A GNAT family acetyltransferase from Actinomycetes posed an awkward chemical problem. Its binding site, spread over helices and loops, mixed proline and aromatic rings with acidic and basic side chains. A binder had to cover the nonpolar rings while accommodating both kinds of charge and the exposed backbone between them.

Target sequence: MRVILSDPLASFADVFTDIETDRLLLRPPHEADRQAMVDIHTDPRTNRFHPDPPDVPRASAMFSDWLAHWAEHGFGYPAVLERGGTEVIGMCGVRLREFHGEKVLNLGYRFRPSAWGKGYAVEAGQAVLEWCARELPSVPVLASVSIANKPSLRVAERLGFTEYTEEMYDGAMSRHYRR

Starting minibinder, 67 residues: SPDPLSPEDDRAFREFQRIFRAHMAAAGAGGLPREIRRDRVRQASARFLYHLRDGLTFDEAKARVIP

Predicted starting complex, target first:
Amino acid sequence: MRVILSDPLASFADVFTDIETDRLLLRPPHEADRQAMVDIHTDPRTNRFHPDPPDVPRASAMFSDWLAHWAEHGFGYPAVLERGGTEVIGMCGVRLREFHGEKVLNLGYRFRPSAWGKGYAVEAGQAVLEWCARELPSVPVLASVSIANKPSLRVAERLGFTEYTEEMYDGAMSRHYRR
Amino acid sequence: SPDPLSPEDDRAFREFQRIFRAHMAAAGAGGLPREIRRDRVRQASARFLYHLRDGLTFDEAKARVIP
């Protein structure tokens, strides 16, 4: 008996179709992205609002968890590239999270410093939110941002988040936007 | 963070990195593999920037990272 979907055509990583925006491509991450993702998530500038930033082993373990999430659920944190380019410049997507006993889609976005100031987080985030509304409309989206991280608060607001609570999260007072 | 450092904060960040590399060399860590040394500088720099953003002076932020 051919069991089910252990064959390559049923890979959970293939459920998510690529998302193209005016300037960006969002695609499922793969192992070759590991170094770029580790570099982005260990850059001191991207971590300046985190009291306990990851070192390389922790960032690498985080990326492994993201790949595992893709394998299990068929969606997660895409790699972000400029259209026509080959370099990963960030990540922007959602993953499943429990927050106060409720299942939510946790929106994450982080871009390498050379990609800042171009409106990419809002552009990618809007595309991700449209995807969530089509494919997972019954699951709320949560964005957790340190209140000190004014740039990321502005991104969340431009993405249309209005309702939030505030509480300590991961060592920093954070705004937990919900929509 | 989608915003670049201010020119002042960028200068402080780069000066801290110079100081921290010298600190590692003086503590005998200069013989560690290059990628380990880079990782330590990046993590320490992130902690320094965190304290600088939290309102500490250069010397105060440095002291929180280099005891």

All structures, and all judgments of whether a swap raised, lowered or preserved binding, were computed rather than measured. Each trial was compared with the baseline, the best design up to that point.

## Trial 1: D39G

With D39G, the binder was predicted to grip the target far less avidly. Binder D39, in helix 2, had rested against target D55 and V56 and hydrogen-bonded to the V56 backbone, despite the like charge of D55. The glycine variant had no reliable bound arrangement. Losing those contacts, or loosening the helix, probably outweighed any relief from repulsion.

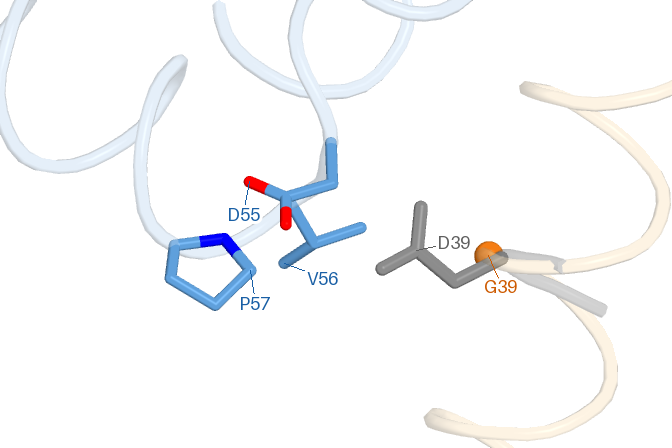
D39G near target D55, V56 and P57, with the old side chain gray, the new one orange and target residues blue. Each close-up shows one of several predicted models, with close polar atoms joined by dashes; the discussion ignores those that don't recur across predictions.

## Trial 2: L49F

What L49F did, basically, was cut predicted binding sharply. Binder L49, also in helix 2, had lain against target P44 and R48. Phenylalanine kept the position hydrophobic, yet the binder could no longer be placed with confidence, suggesting that the larger, rigid ring fitted poorly.

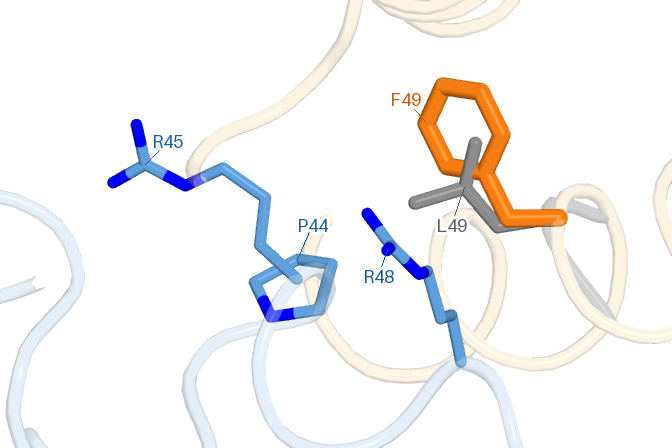
L49F laid onto the earlier pose, beside target P44, R45 and R48.

## Trial 3: P2F, D39M, L49E

Computed binding with P2F, D39M and L49E worsened greatly. Binder P2, in the N-terminal loop, had only grazed target W116 and P151. Methionine lacked the hydrogen-bonding carboxylate of binder D39, and glutamate put a charge where L49 had covered target P44. No convincing complex formed, and the blame could not be divided.

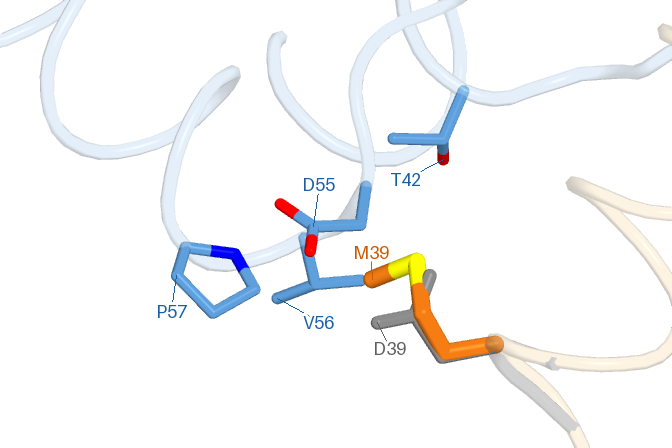
D39M laid onto the earlier pose, near target T42, D55, V56 and P57.

## Trial 4: R47H

R47H was a large loss for predicted binding. Binder R47, in helix 2, had formed a salt bridge with target D52 and leaned on P53. Histidine, shorter and mostly neutral, was presumably a poor substitute in both roles, and the variant's placement was uncertain.

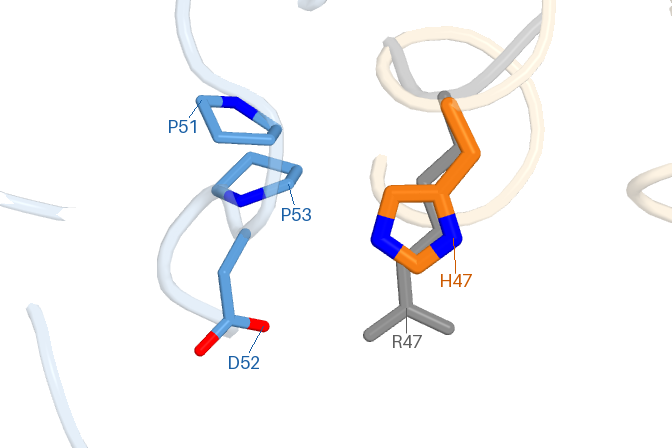
R47H laid onto the earlier pose, beside target P51, D52 and P53.

## Trial 5: P2D, D39Q, D54K

With P2D, D39Q and D54K, the binder was expected to bind much less tightly. Binder P2 had made only glancing contact and D54 nothing steady, whereas binder D39 had engaged target D55 and V56. That made D39Q a natural suspect, but without a dependable pose the other swaps could not be cleared. The starting design remained the baseline.

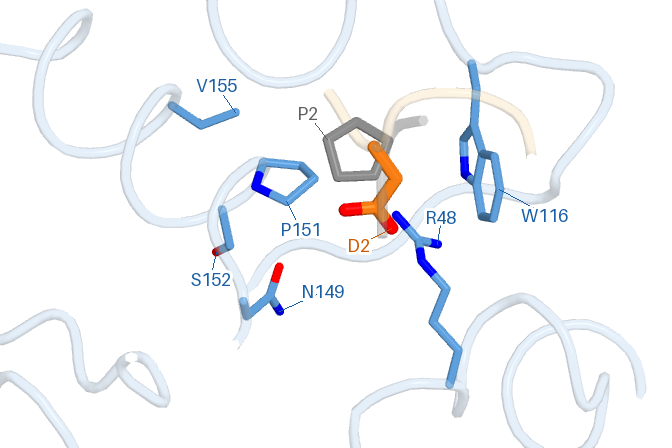
P2D with nearby target residues including R48, W116 and P151.

## Trial 6: S1D, P2D

What S1D and P2D did together was boost modelled binding. Binder S1 had touched target W116, while the new D1 lay against target G117 and G119 and hydrogen-bonded to the G119 backbone. Binder D2 went beyond proline's light touch, resting on target W116 and forming a salt bridge with R48.

Binder L5 lost contact with target R48, and binder F13 with target R45, but the new polar interactions apparently more than compensated. Both swaps entered the baseline.

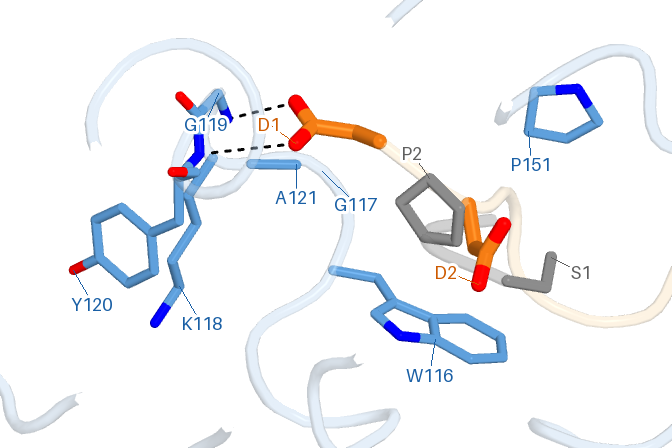
S1D and P2D, with the old binder laid onto the new pose, near target W116, G117, G119 and P151.

## Trial 7: D1S

Predicted binding with D1S fell steeply. The swap removed the aspartate that had bonded to the target G119 backbone, and no trustworthy pose remained. Since this variant was simply the start plus P2D, binder D2 alone could not account for the preceding gain. In this version of the loop, D1 seemed necessary and was retained.

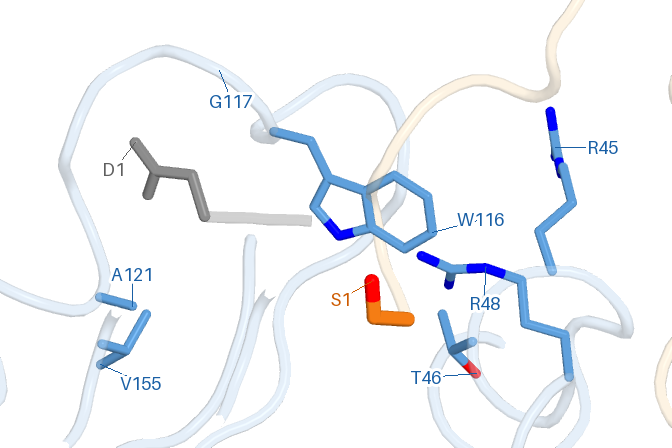
D1S laid onto the earlier pose, with target residues including R48, W116 and G117.

## Trial 8: P4I, L49E

The pair P4I and L49E was a heavy loss for computed binding. Binder P4 had merely brushed target W116, while binder L49 had nestled against target P44, R45 and R48. The variant found no clear placement. Despite the nearby arginines, glutamate may have been unable to replace leucine's nonpolar packing, although its effect was not isolated.

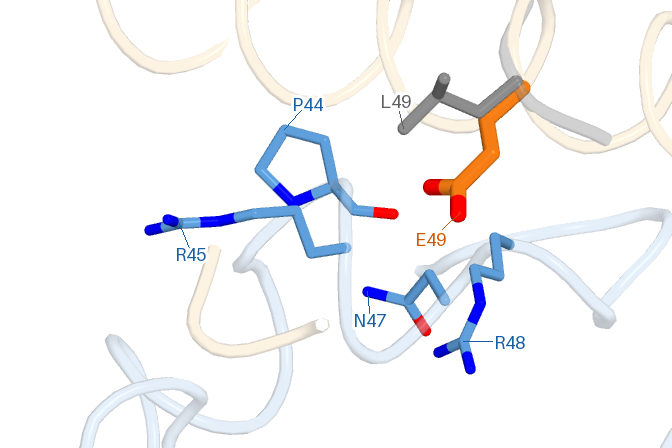
L49E laid onto the earlier pose, beside target P44, R45, N47 and R48.

## Trial 9: D39L, Q43R, Y50D

With D39L, Q43R and Y50D, the binder was predicted to hold the target far more weakly. Binder D39 and Q43 had hydrogen-bonded to the backbones of target V56 and P53, respectively, and binder Y50 had spread across target R48, F49, H50 and P51. No credible complex remained, plausibly because the swaps disturbed polar anchoring and aromatic packing at once.

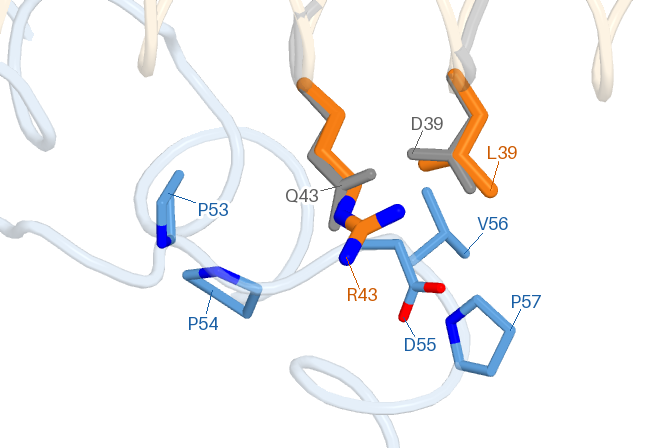
Q43R and D39L laid onto the earlier pose, along target P53 to P57.

## Trial 10: R53S

The effect of R53S was to strengthen predicted binding. Binder R53, in helix 2, had pressed against target R48 and F49, bringing two positive charges close. Serine kept the F49 contact and hydrogen-bonded to the R48 backbone. Trading repulsion for a short polar contact was the likely benefit, and S53 joined the baseline.

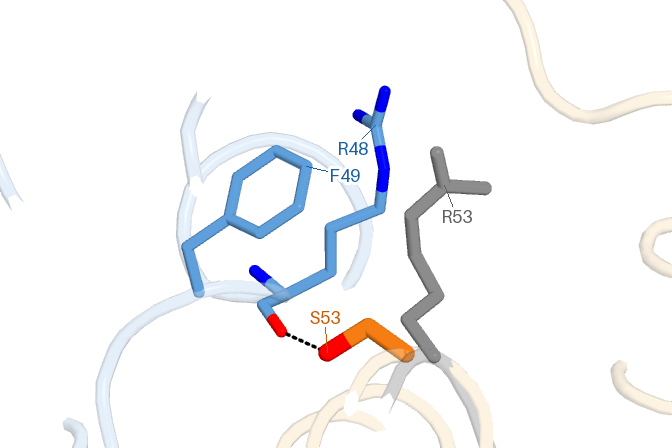
R53S beside target R48 and F49.

## Trial 11: P4E, Y50L, S53R

Modelled binding with P4E, Y50L and S53R deteriorated badly. Binder P4 had hardly engaged target W116. The other swaps removed the aromatic ring lying along target R48 to P51 and restored the arginine that had crowded target R48. Either could have hurt, but the bound arrangement was too uncertain to interpret.

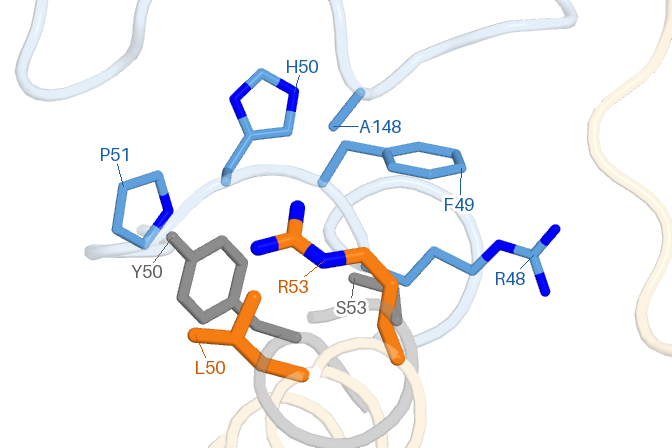
Y50L and S53R near target R48, F49, H50, P51 and A148.

## Trial 12: D2L, L5D, R42Y

Together, D2L, L5D and R42Y were a major loss for expected binding. In this baseline, binder D2 had contacted target W116 and P151, and binder L5 target R45. Binder R42 had bonded to the backbone of the target's own D39 while lying along its D43 and P44. Each swap changed the chemistry of a contact, and with no reliable pose none could be singled out.

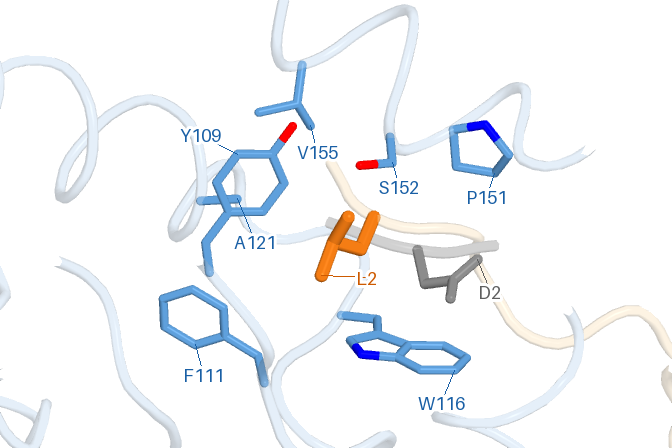
D2L among target residues including Y109, F111, W116 and P151.

## Trial 13: D1W, D39W

With D1W and D39W, the binder was computed to bind far less avidly. Binder D1 had hydrogen-bonded to the backbones of target G119 and Y120, and binder D39 to that of target V56. Bulky indoles probably could not reproduce those compact polar contacts. The variant's placement was unresolved, and the baseline from trial 10 stood.

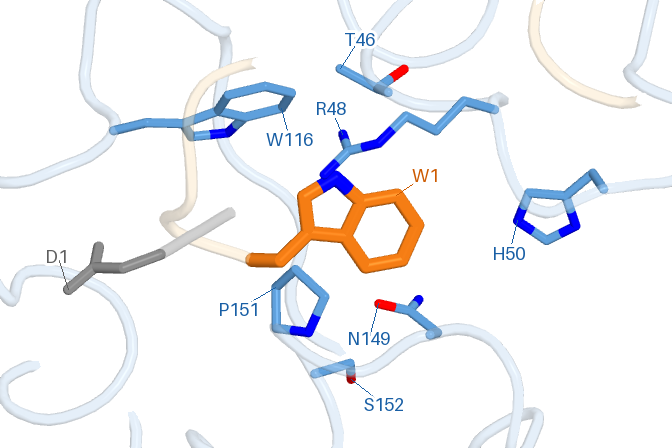
D1W with target residues including R48, H50, W116 and P151.

## Trial 14: D1S, D3E, P4E

What D1S, D3E and P4E did as a set was raise predicted binding. Binder S1 gave up the bonds to target G119 and Y120 and only skimmed G117. Binder E3 kept the backbone hydrogen bond to target R48 and the contact with P151. It lost the salt bridge to target R154 but reached W116 and the G117 backbone. Binder E4 lightly touched target R48 and W116.

Meanwhile, binder D2 left target W116, took over the R154 salt bridge and gained a backbone hydrogen bond to R48. This rearrangement may explain why D1S, so costly in trial 7, was tolerated here. No swap earned individual credit, and all three entered the baseline.

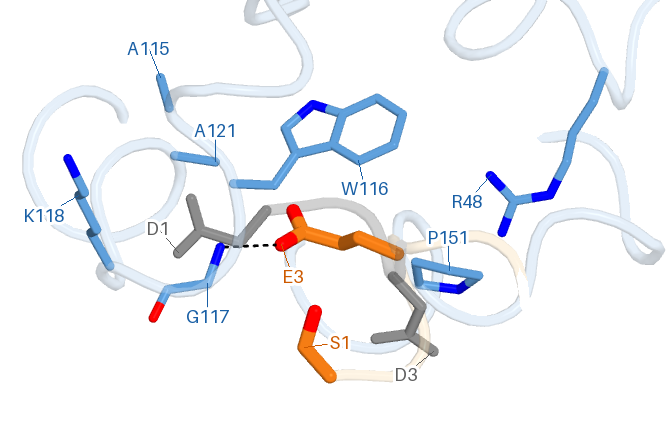
D3E and D1S near target R48, W116, G117 and P151.

## Trial 15: Q43R, S45A, Y50L

Computed binding with Q43R, S45A and Y50L dropped sharply. Binder R43 lay against target P54 and D55 but lacked glutamine's bond to the P53 backbone. Binder A45 touched target P44 as serine had, while binder L50 retained target R48, F49 and P51 but missed H50.

In the loop, binder D2 lost its bond to target R48 and its contact with P151, and binder E3 lost its bond to target G117. The decline probably reflected these combined losses.

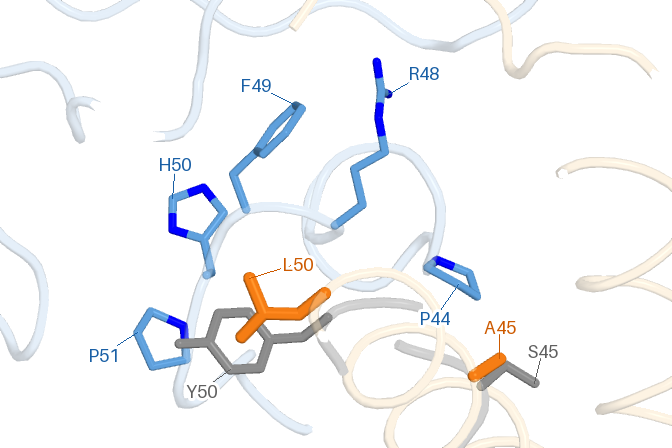
Y50L and S45A beside target P44 and R48 to P51.

## Trial 16: A46Q

A46Q was a severe loss for predicted binding. Binder A46 had sat against target P44 and P53. Glutamine kept both, touched target N47 and bonded to the N47 and H50 backbones, but the binder shifted.

Although binder E4 now met target G117 and binder R42 met target T42, the salt bridge from binder R38 to target D39 broke. So did the hydrogen bonds from binder D2 to target R48 and from binder E3 to target G117. The extra bulk apparently bought local contacts at the expense of the overall fit, and the swap was dropped.

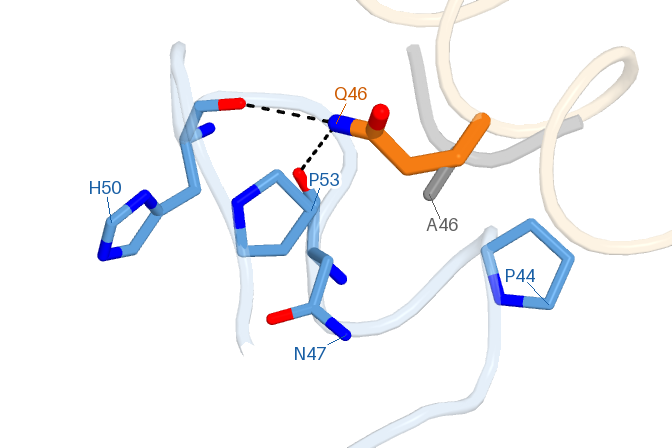
A46Q among target P44, N47, H50 and P53.

## The resulting design

The best design was the baseline from trial 14, predicted to bind far better than the start. It carried P2D, D3E, P4E and R53S, with position 1 back at serine.

Final sequence: SDEELSPEDDRAFREFQRIFRAHMAAAGAGGLPREIRRDRVRQASARFLYHLSDGLTFDEAKARVIP

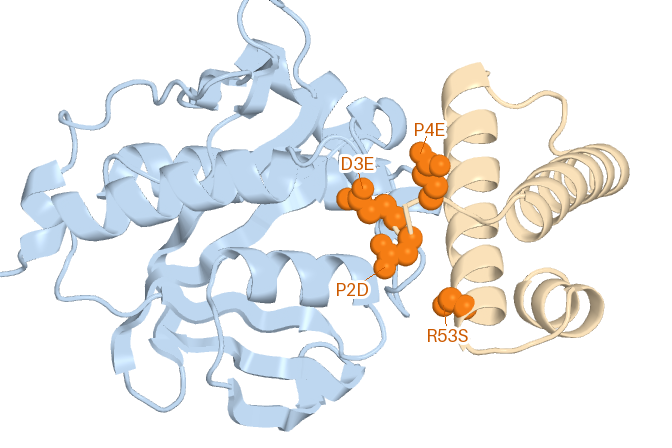
The whole final complex, with the target pale blue, the binder pale orange and side chains that differ from the start as orange spheres.

The predictions favored an interface carried by binder helix 2, with a small A46 against target P44 and P53, an aliphatic L49 against target P44, R45 and R48, and an aromatic Y50 along target R48 to P51. Binder R38, D39, R42, Q43 and R47 supplied the surrounding polar bonds and packing, with nonpolar support from L5 and F13. At binder position 53, a small, neutral hydrogen-bonding side chain suited target R48 better than arginine. The predictions also favored an acidic N-terminal loop, best treated as a unit, with binder D2 and E3 reaching target R48, W116, G117, P151 and R154.

On the binder, they argued against extra bulk at 46 or 49, histidine in place of R47, glycine in place of D39 and positive charge at 53. Other replacements of binder D39, and those of Y50, also looked best avoided, though these were tested only alongside other swaps.